Shaping an antibody against a HicA family toxin

A leucine sits on a loop of the target, just after a proline, and side chains from both antibody chains gather around it in the starting design. The target is a HicA family toxin from a type II toxin-antitoxin system of Myxococcota, and the binder is an antibody Fv. All structures and binding effects here are inferred by computation, not measured.

The target sequence is: MTKKAKLLASIRNNPKDVRFDELVTVLEAVGFVRVRQSGSHAIYQHANHPLELVNLQATKDGKAKPYQVSQVIAVLDRCKLEL

The starting design is: VH: EVQLVQSGGDLVQPGGSLRLSCAVSGFTDDYDASTWVRQAPGRGLEWVSLITNEDTTYYADSVKGRFTISRDNSKNTLYLQMNSLRVEDTAVYYCARSEIIGNRVITFAYWGQGTLVTVSS VL: DIQMTQSPSALSASVGDRVTITCQASQDNTFTVNWYQQKPGKAPKLLIYDDTSRHTGVPSRFSGGGSGTDFTFTISSLQPEDIATYYCHQRKSRPFTFGQGTKVELK

Here is the predicted structure of the unmutated complex.
């Protein structure tokens, strides 16, 4: 159960092949909210960690950039955010 | 260069009110989080309040309900409205601002010069 | 609340000495610890952010280290202008607490 927990686990296991909408789904599931859009960049914040910032940029093929996936994973771990 | 210039410190009686100002110049950033930090005489630093670019506000428990952080972007000025002041609010009050470089937030990177608030009978 | 406990509260050292200050967090603060320098009558100045990264213009003799709950701040060769009080600070969650400070003195 934990469709979103399975999604996060999949992202951790294969961070090079992650869809942008999958990364957004996990971010929102742990409590991040999009607070700004600047061009192709979407900026996310979390109410309990207002000094963290996640900046995502989709590509034409709908995949998340690998370094942004790694940064999201680091923020989740730094903040102890789980599903 | 980035400068934070503070004003509004004063001597006030307990129960009084005061508004602190922090004028910011030299910044052109898209995003920052602005904060107030205080330091009682001879003591360490204590975080007081934070405001995000989206005007979401946060307060330390010791000031919640009495202090209000706000911002006027047209004047690049941060404010702290302090009501119901107590002797234990006596401190030097600093404003500080975060910086964004790339995808990193560098918190409390730039500080004002500080302004003294004395709450005494 | 995350408590930040600095050690020592004060120290004396000679010019050229290696100075190490420690900061213990009450919970994991990996990549969320900053270090500030404060000289008497002056505002704090950011030296180290996110455990190890040196802020722009900060001399290379200043460094940060550690992870988990145990963090260190090092001055590799103390200079006279480094006489100040140093604070660790956590930016992970509110209240964004500071350590008690470490006063560094010549001698």
């Amino acid at each position: 159960m934990t469709k979103k927990a399975k999604l996060l686990a999949s992202i951790r296991n294969n961070p090079k092949d992650v869809r942008f909408d999958e990364l957004v789904t996990v971010l929102e599931a742990v409590g991040f909210v999009r607070v700004r859009q600047s061009g192709s960049h979407a900026i996310y914040q979390h109410a309990n960690h207002p000094l963290e910032l996640v900046n995502l940029q989709a590509t034409k093929d709908g995949k998340a950039k690998p370094y942004q996936v790694s940064q999201v994973i680091a923020v989740l771990d730094r903040c102890k955010l789980e599903l | 260069e980035v400068q934070l210039v503070q004003s509004g410190g004063d001597l006030v009686q307990p129960g009084g009110s005061l508004r602190l100002s922090c004028a910011v110049s030299g910044f052109t950033d898209d995003y920052d989080a602005s904060t107030w930090v205080r330091q009682a005489p001879g003591r360490g630093l204590e975080w007081v309040s934070l405001i995000t670019n989206e005007d979401t506000t946060y307060y330390a428990d010791s000031v919640k309900g009495r202090f209000t952080i706000s911002r006027d972007n047209s004047k690049n000025t941060l404010y702290l409205q302090m009501n119901s002041l107590r002797v234990e609010d006596t401190a030097v009050y600093y404003c500080a601002r975060s910086e964004i470089i790339g995808n990193r937030v560098i918190t409390f990177a730039y500080w004002g010069q500080g302004t003294l608030v004395t709450v005494s009978s | 609340d995350i408590q930040m406990t600095q050690s020592p509260s004060a120290l004396s050292a000679s010019v050229g000495d290696r100075v190490t200050i420690t900061c213990q967090a009450s919970q994991d603060n990996t990549f969320t610890v900053n270090w500030y320098q404060q000289k008497p009558g002056k505002a704090p100045k950011l030296l180290i952010y996110d455990d190890t990264s040196r802020h722009t213009g900060v001399p290379s003799r200043f460094s940060g280290g550690g992870s988990g709950t145990d963090f260190t701040f090092t001055i590799s060769s103390l200079q006279p202008e480094d006489i100040a009080t140093y604070y660790c600070h956590q930016r992970k969650s509110r209240p964004f607490t500071f350590g008690q400070g470490t006063k560094v003195e010549l001698k």

Antibody residues are marked HC for the heavy chain or LC for the light chain, and unmarked residues belong to the target, so that leucine is L51. Numbering runs sequentially along each chain. Every trial begins from the incumbent, the best design so far, and is judged against it.

What does T to G at HC position 107 do to binding? Predicted binding becomes stronger, and this design becomes the incumbent. The threonine, in CDR-H3, rests against L51, whereas glycine makes no lasting contact. HC V105 now reaches L51 and LC S93 hydrogen bonds to H49, although HC Y58 loses its bond to the A47 backbone. Removing the side chain may let neighboring residues settle more comfortably around the target loop.

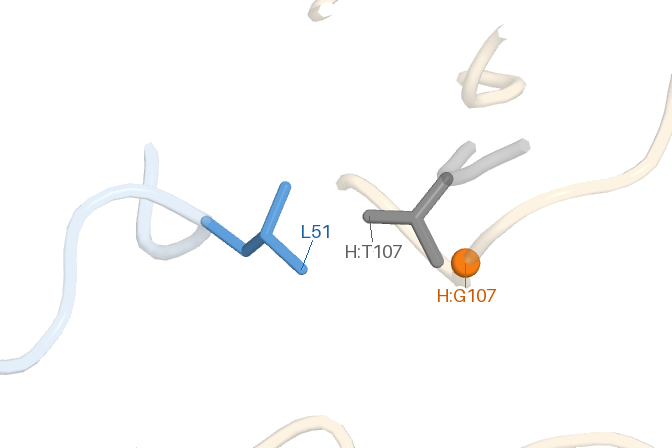
T to G at HC position 107 beside L51, with the old side chain gray, the new residue orange and the target blue. Only one of the repeated predictions is pictured each time, with dashes for its possible hydrogen bonds; the description keeps to bonds found in a majority of the models.

With Y to F at HC position 58, does the antibody become less sticky? No, it is predicted to be stickier, and the change is kept. Either ring at this CDR-H2 position lies against A47 and P50. Nearby, HC T52 and HC T56 gain hydrogen bonds to Q45 as HC E54 gives one up. The tyrosine had already lost its bond to A47, so its hydroxyl probably offers little against these nonpolar side chains.

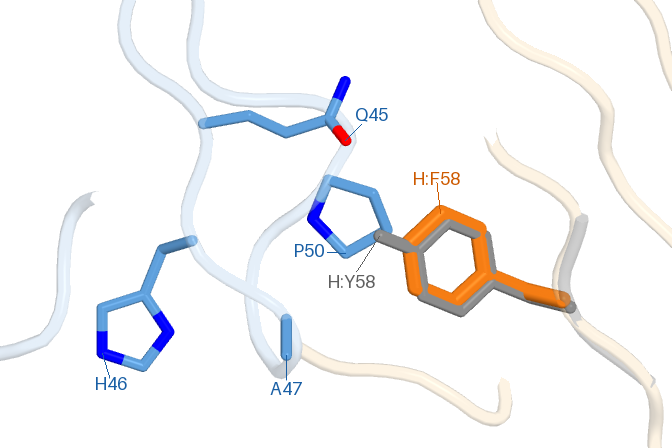
Y to F at HC position 58, with Q45, H46, A47 and P50.

Would K to F at LC position 92 disrupt binding? Yes, severely in the prediction, so the incumbent stays. This CDR-L3 residue keeps its backbone bond to H49 and its contact with H49 and C79, and the ring also reaches E52 and R78. Across the interface, however, HC T52 loses its bond to Q45 and HC E54 its salt bridge with R36. The bulky ring may gain local contact at the expense of the overall fit.

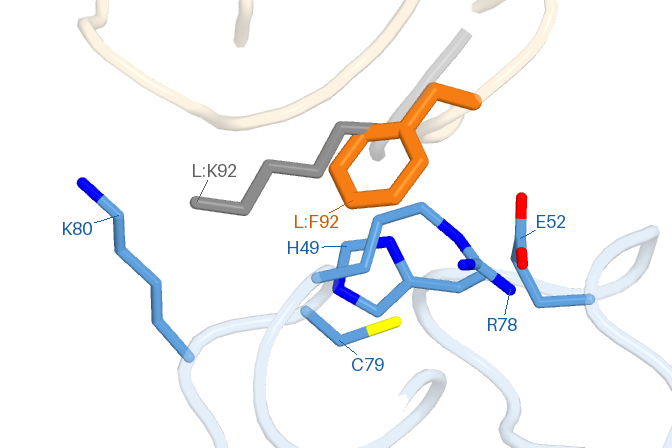
K to F at LC position 92, with H49, E52, R78, C79 and K80.

Should E to T at HC position 54 be avoided? On this incumbent, yes: computed binding drops sharply. Threonine preserves the CDR-H2 contact with V35 but has no charge to pair with R36. The bonds from HC T52 and HC T56 to Q45 also vanish, as does that from LC S93 to H49. These wider losses may matter more than the salt bridge itself.

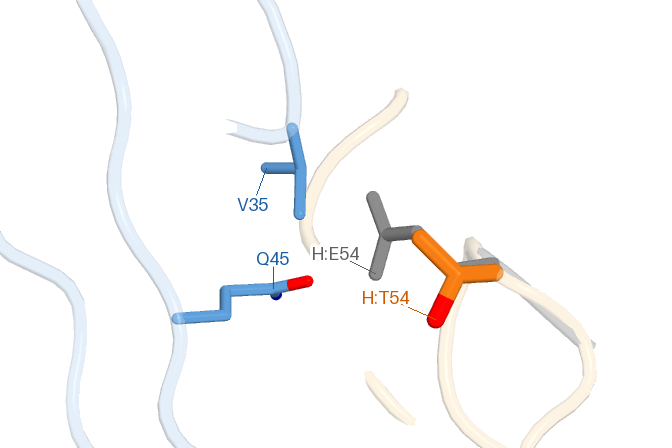
E to T at HC position 54, with V35 and Q45, the old binder superimposed on the new pose.

What follows from combining T to S at LC position 52 with K to F at LC position 92? Predicted binding becomes much weaker, and neither is kept. LC position 52, in CDR-L2, does not engage the target with either residue. The phenylalanine again adds contact with R78, while HC T52 loses its bond to Q45 and HC F108 leaves L51. Given its result alone, the ring is the likelier cause.

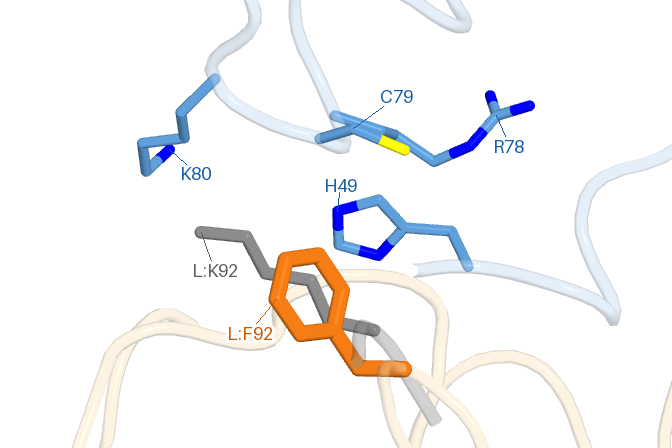
K to F at LC position 92, with H49, R78, C79 and K80.

Does R to V at LC position 94 make the antibody less sticky? No, it is modelled as about equally sticky, and the incumbent keeps its arginine. Valine gives up the hydrogen bond to the A47 backbone but meets P50, and HC Y31 gains a bond to the P50 backbone. The main-chain bond between this CDR-L3 position and N48 survives, so the exchange appears roughly even.

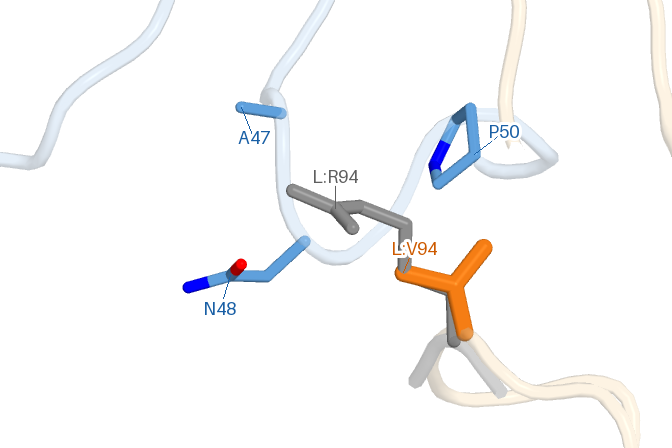
R to V at LC position 94, with A47, N48 and P50.

Would T to I at HC position 52 disrupt binding? Yes, predicted binding falls a long way, and threonine stays. Its hydroxyl bonds to Q45, whereas isoleucine can only lean on that residue. HC E54 also loses hold of V35 and R36, and new bonds from HC N53 to R36 and HC N103 to Q71 do not compensate. The glutamine's amide seems to favor a small polar partner here.

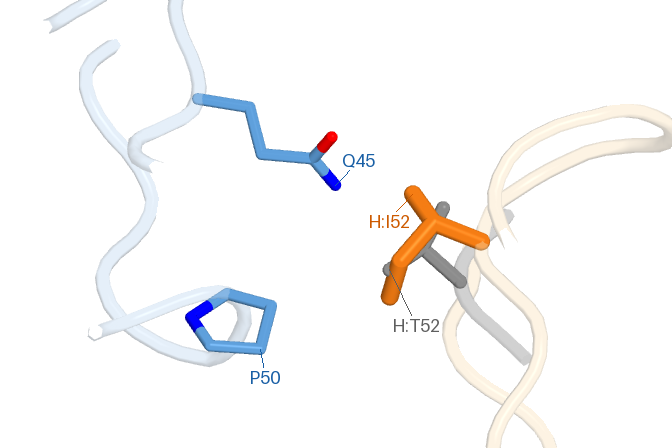
T to I at HC position 52, with Q45 and P50.

Should V to T at HC position 105 be avoided? Not necessarily; it is computed to be about neutral, though it is not carried forward. Threonine has nearly the shape of valine, keeps this CDR-H3 contact with L51 and adds a hydrogen bond to its backbone. That bond may only repay the cost of taking a hydroxyl out of water.

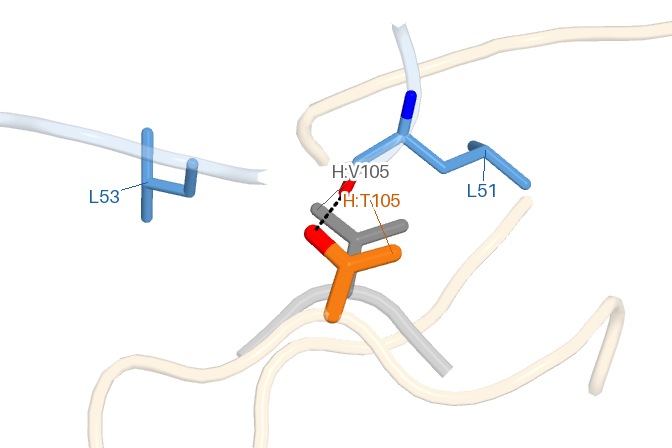
V to T at HC position 105, with L51 and L53.

What consequence does T to E at LC position 30 have? Binding is predicted to weaken, so the change is dropped. Both residues at this CDR-L1 position only graze R78, and the glutamate forms no salt bridge with it. The contacts do not explain the loss.

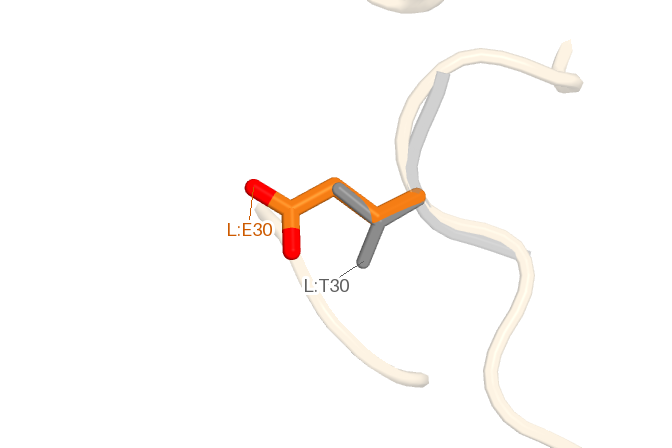
T to E at LC position 30, with no target residue near enough to draw.

With F to W at HC position 58, does the antibody become less sticky? Yes, far less in the model, and phenylalanine remains. Tryptophan still covers A47 and P50 and even bonds to the A47 backbone. But HC R104 slips off R78, and LC R94 no longer nestles against N48, suggesting that the larger ring disturbs the fit elsewhere.

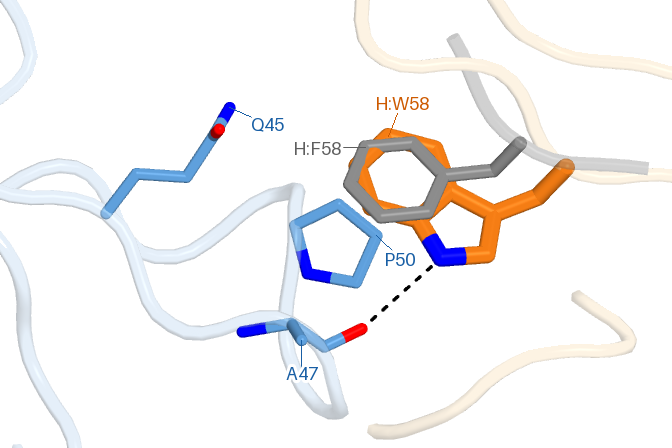
F to W at HC position 58, with Q45, A47 and P50.

Would F to S at HC position 58, together with R to N at LC position 91, disrupt binding? Yes, the predicted loss is large, and both are discarded. Serine leaves A47 and scarcely reaches P50. Asparagine, in CDR-L3, contacts L51, while the salt bridge with E52 passes from LC R91 to HC R104. Losing the ring's broad nonpolar surface is a plausible cause, but the trial cannot separate the two changes.

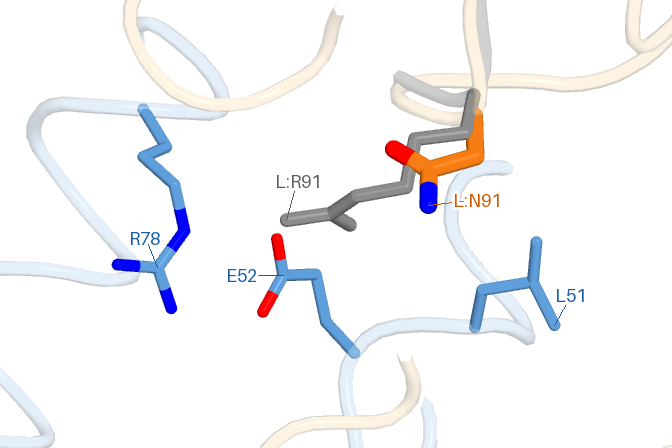
R to N at LC position 91, with L51, E52 and R78.

Should the pairing of T to M at HC position 52 and D to E at LC position 28 be avoided? Yes, computed binding drops steeply, and the incumbent stands. Methionine trades the Q45 hydrogen bond for contact with P50. In CDR-L1, glutamate loses the aspartate's salt bridge with K80 despite having the same charge, a reminder that length matters too. Either loss could be responsible.

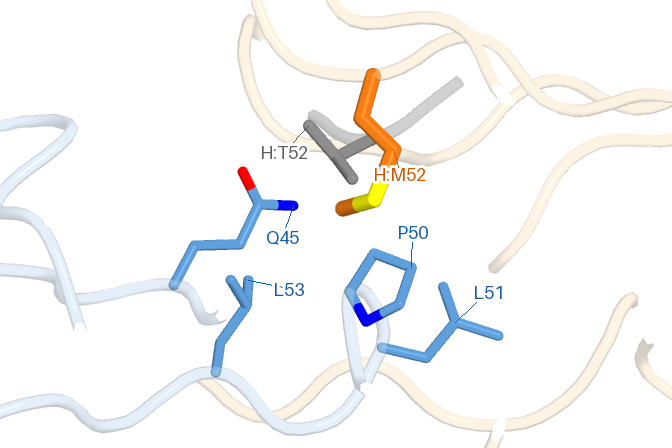
T to M at HC position 52, with Q45, P50, L51 and L53.

What happens with T to S at HC position 56 plus R to K at LC position 91? Predicted binding becomes stronger, and both enter the incumbent. Serine keeps the hydrogen bond to Q45 with less bulk. LC R91 pairs with E52 but lies near the positive R78; lysine does neither and only brushes L51. HC R104 takes over E52, while HC V105 eases away from L51. Reduced repulsion may help, although neither change is tested alone.

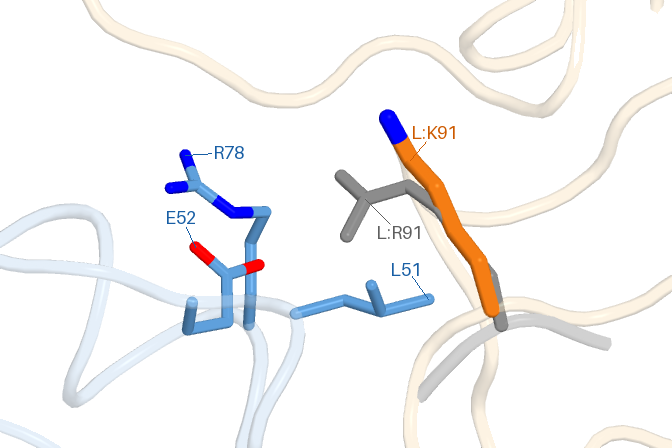
R to K at LC position 91, with L51, E52 and R78.

Does V to G at HC position 105 leave the antibody less sticky? Yes, it is expected to be less sticky, so valine stays. Its now faint contact with L51 disappears, and HC L50 loses contact with P50. Since threonine was tolerated earlier, a branched side chain may help to hold CDR-H3 in shape where glycine lets it wander.

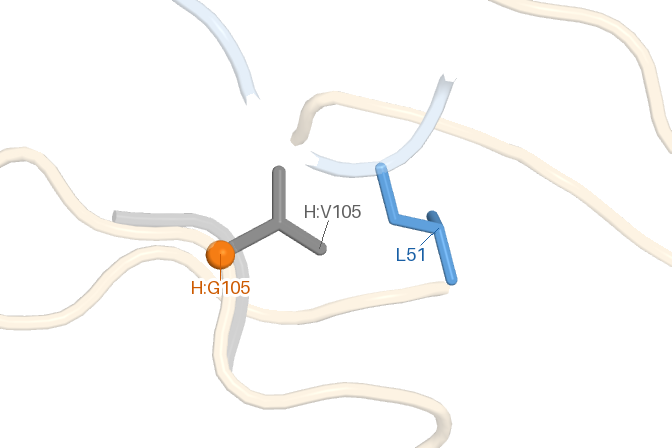
V to G at HC position 105, with L51.

Would F to I at HC position 58 disrupt binding? Yes, modelled binding is much weaker, and the change is rejected. Isoleucine reaches P50 but not A47, and the bonds from HC T52 to Q45 and LC S93 to H49 are lost. Being nonpolar is apparently not enough here; the size and flatness of phenylalanine seem to count.

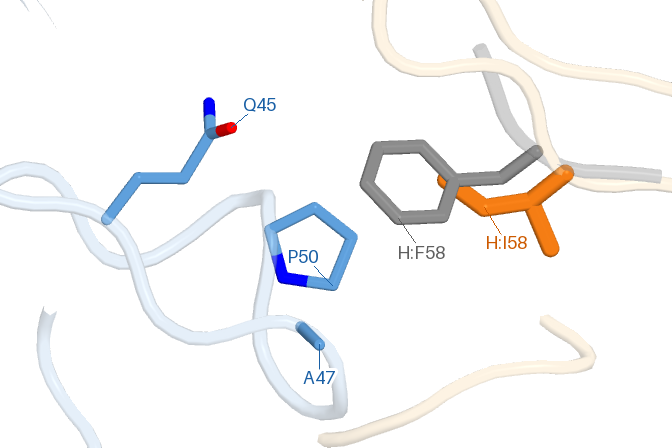
F to I at HC position 58, with Q45, A47 and P50.

Should D to S at HC position 30, combined with K to F at LC position 92, be avoided? Yes, predicted binding drops heavily, and neither is kept. Serine removes a marginal CDR-H1 contact with R36. The phenylalanine once more presses on R78, while HC R104 loses its salt bridge with E52 and LC D28 sits less closely against K80. Every design containing this ring has fared poorly, which points to it more than to the serine.

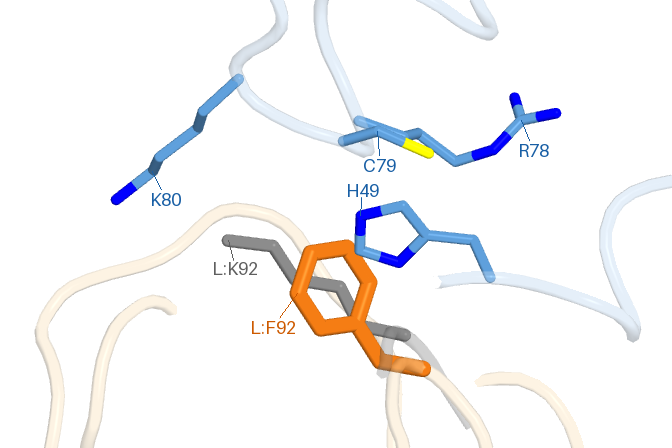
K to F at LC position 92, with H49, R78, C79 and K80.

What does E to T at HC position 54 do on the present incumbent? Computed binding is essentially unchanged, and glutamate is retained. The R36 salt bridge goes again, but threonine now lies against V35, R36 and I43, and the HC N53 backbone bonds to R36. The Q45 hydrogen bonds also survive this time, which may explain why a change that was so costly before is now tolerated.

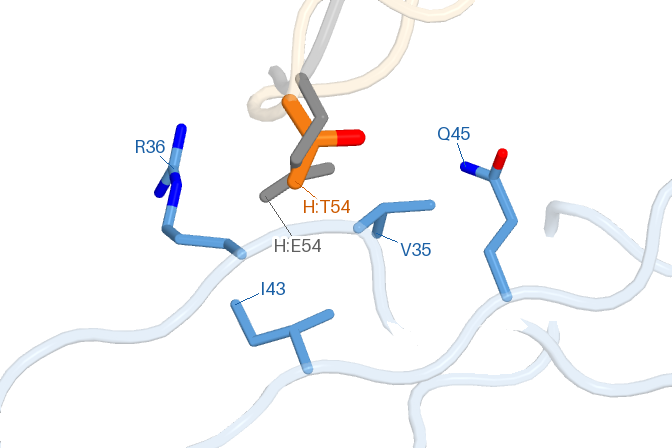
E to T at HC position 54, with V35, R36, I43 and Q45.

With S to T at HC position 56 and R to D at HC position 104, does the antibody become less sticky? Yes, far less by prediction, and the incumbent holds. The modelled placement is too uncertain for new contacts to be read. In the incumbent, HC S56 bonds to Q45, and HC R104 pairs with E52 while lying along R78. Aspartate could be repelled by E52, making it the likelier cause, though its effect is not isolated.

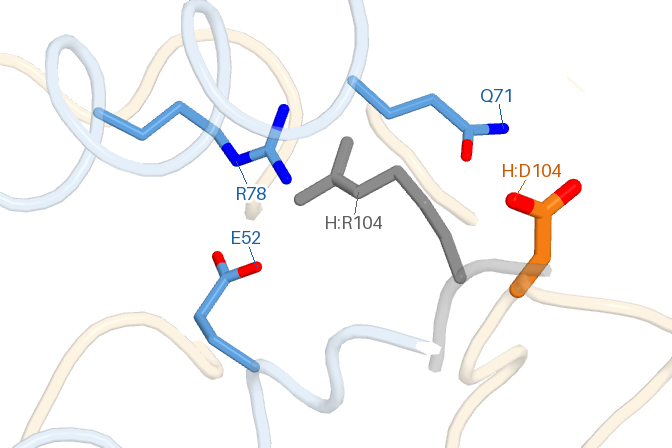
R to D at HC position 104, with E52, Q71 and R78.

The best design overall carries T to G at HC position 107, Y to F at HC position 58, T to S at HC position 56 and R to K at LC position 91. It is predicted to bind far better than the start, and its interface is modelled with confidence.

Its sequence is: VH: EVQLVQSGGDLVQPGGSLRLSCAVSGFTDDYDASTWVRQAPGRGLEWVSLITNEDSTFYADSVKGRFTISRDNSKNTLYLQMNSLRVEDTAVYYCARSEIIGNRVIGFAYWGQGTLVTVSS VL: DIQMTQSPSALSASVGDRVTITCQASQDNTFTVNWYQQKPGKAPKLLIYDDTSRHTGVPSRFSGGGSGTDFTFTISSLQPEDIATYYCHQKKSRPFTFGQGTKVELK

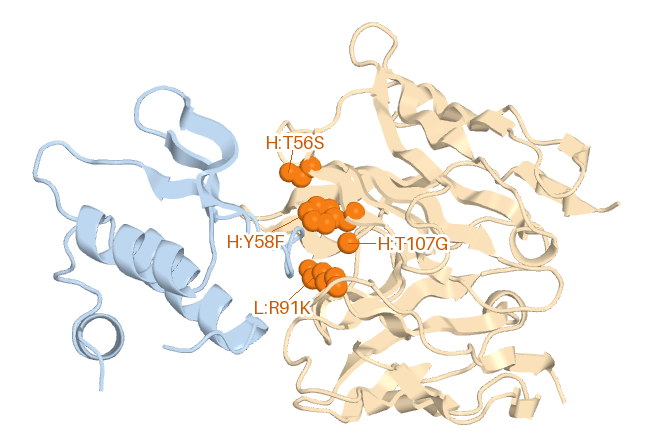
The whole final complex, with the target pale blue, the binder pale orange and side chains that differ from the start as orange spheres.

What, then, does this target want from a binder? The predictions favor nonpolar cover for P50 and L51, supplied by HC L50, HC F108 and LC F96, with phenylalanine at HC position 58 spanning A47 and P50. Nearby, they favor glycine at HC position 107 and a small branched residue at HC position 105. Q45 is best served by small hydroxyl side chains at HC positions 52 and 56, while HC Y31 meets R36, I43 and N55, and LC positions 92 to 94 hydrogen bond along A47 to H49.

Among the charges, the favored arrangement has HC R104 facing E52, lysine at LC position 91 and aspartate at LC position 28 facing K80. The salt bridge from HC E54 to R36 looks replaceable only in some settings, and LC position 94 tolerates valine.

The predictions argue against phenylalanine at LC position 92, larger nonpolar residues at HC position 52, a bigger ring or no ring at HC position 58, glycine at HC position 105, glutamate at LC position 30 and probably an acid at HC position 104. An added local contact is not enough to improve predicted binding, so check what each change costs across the rest of the interface.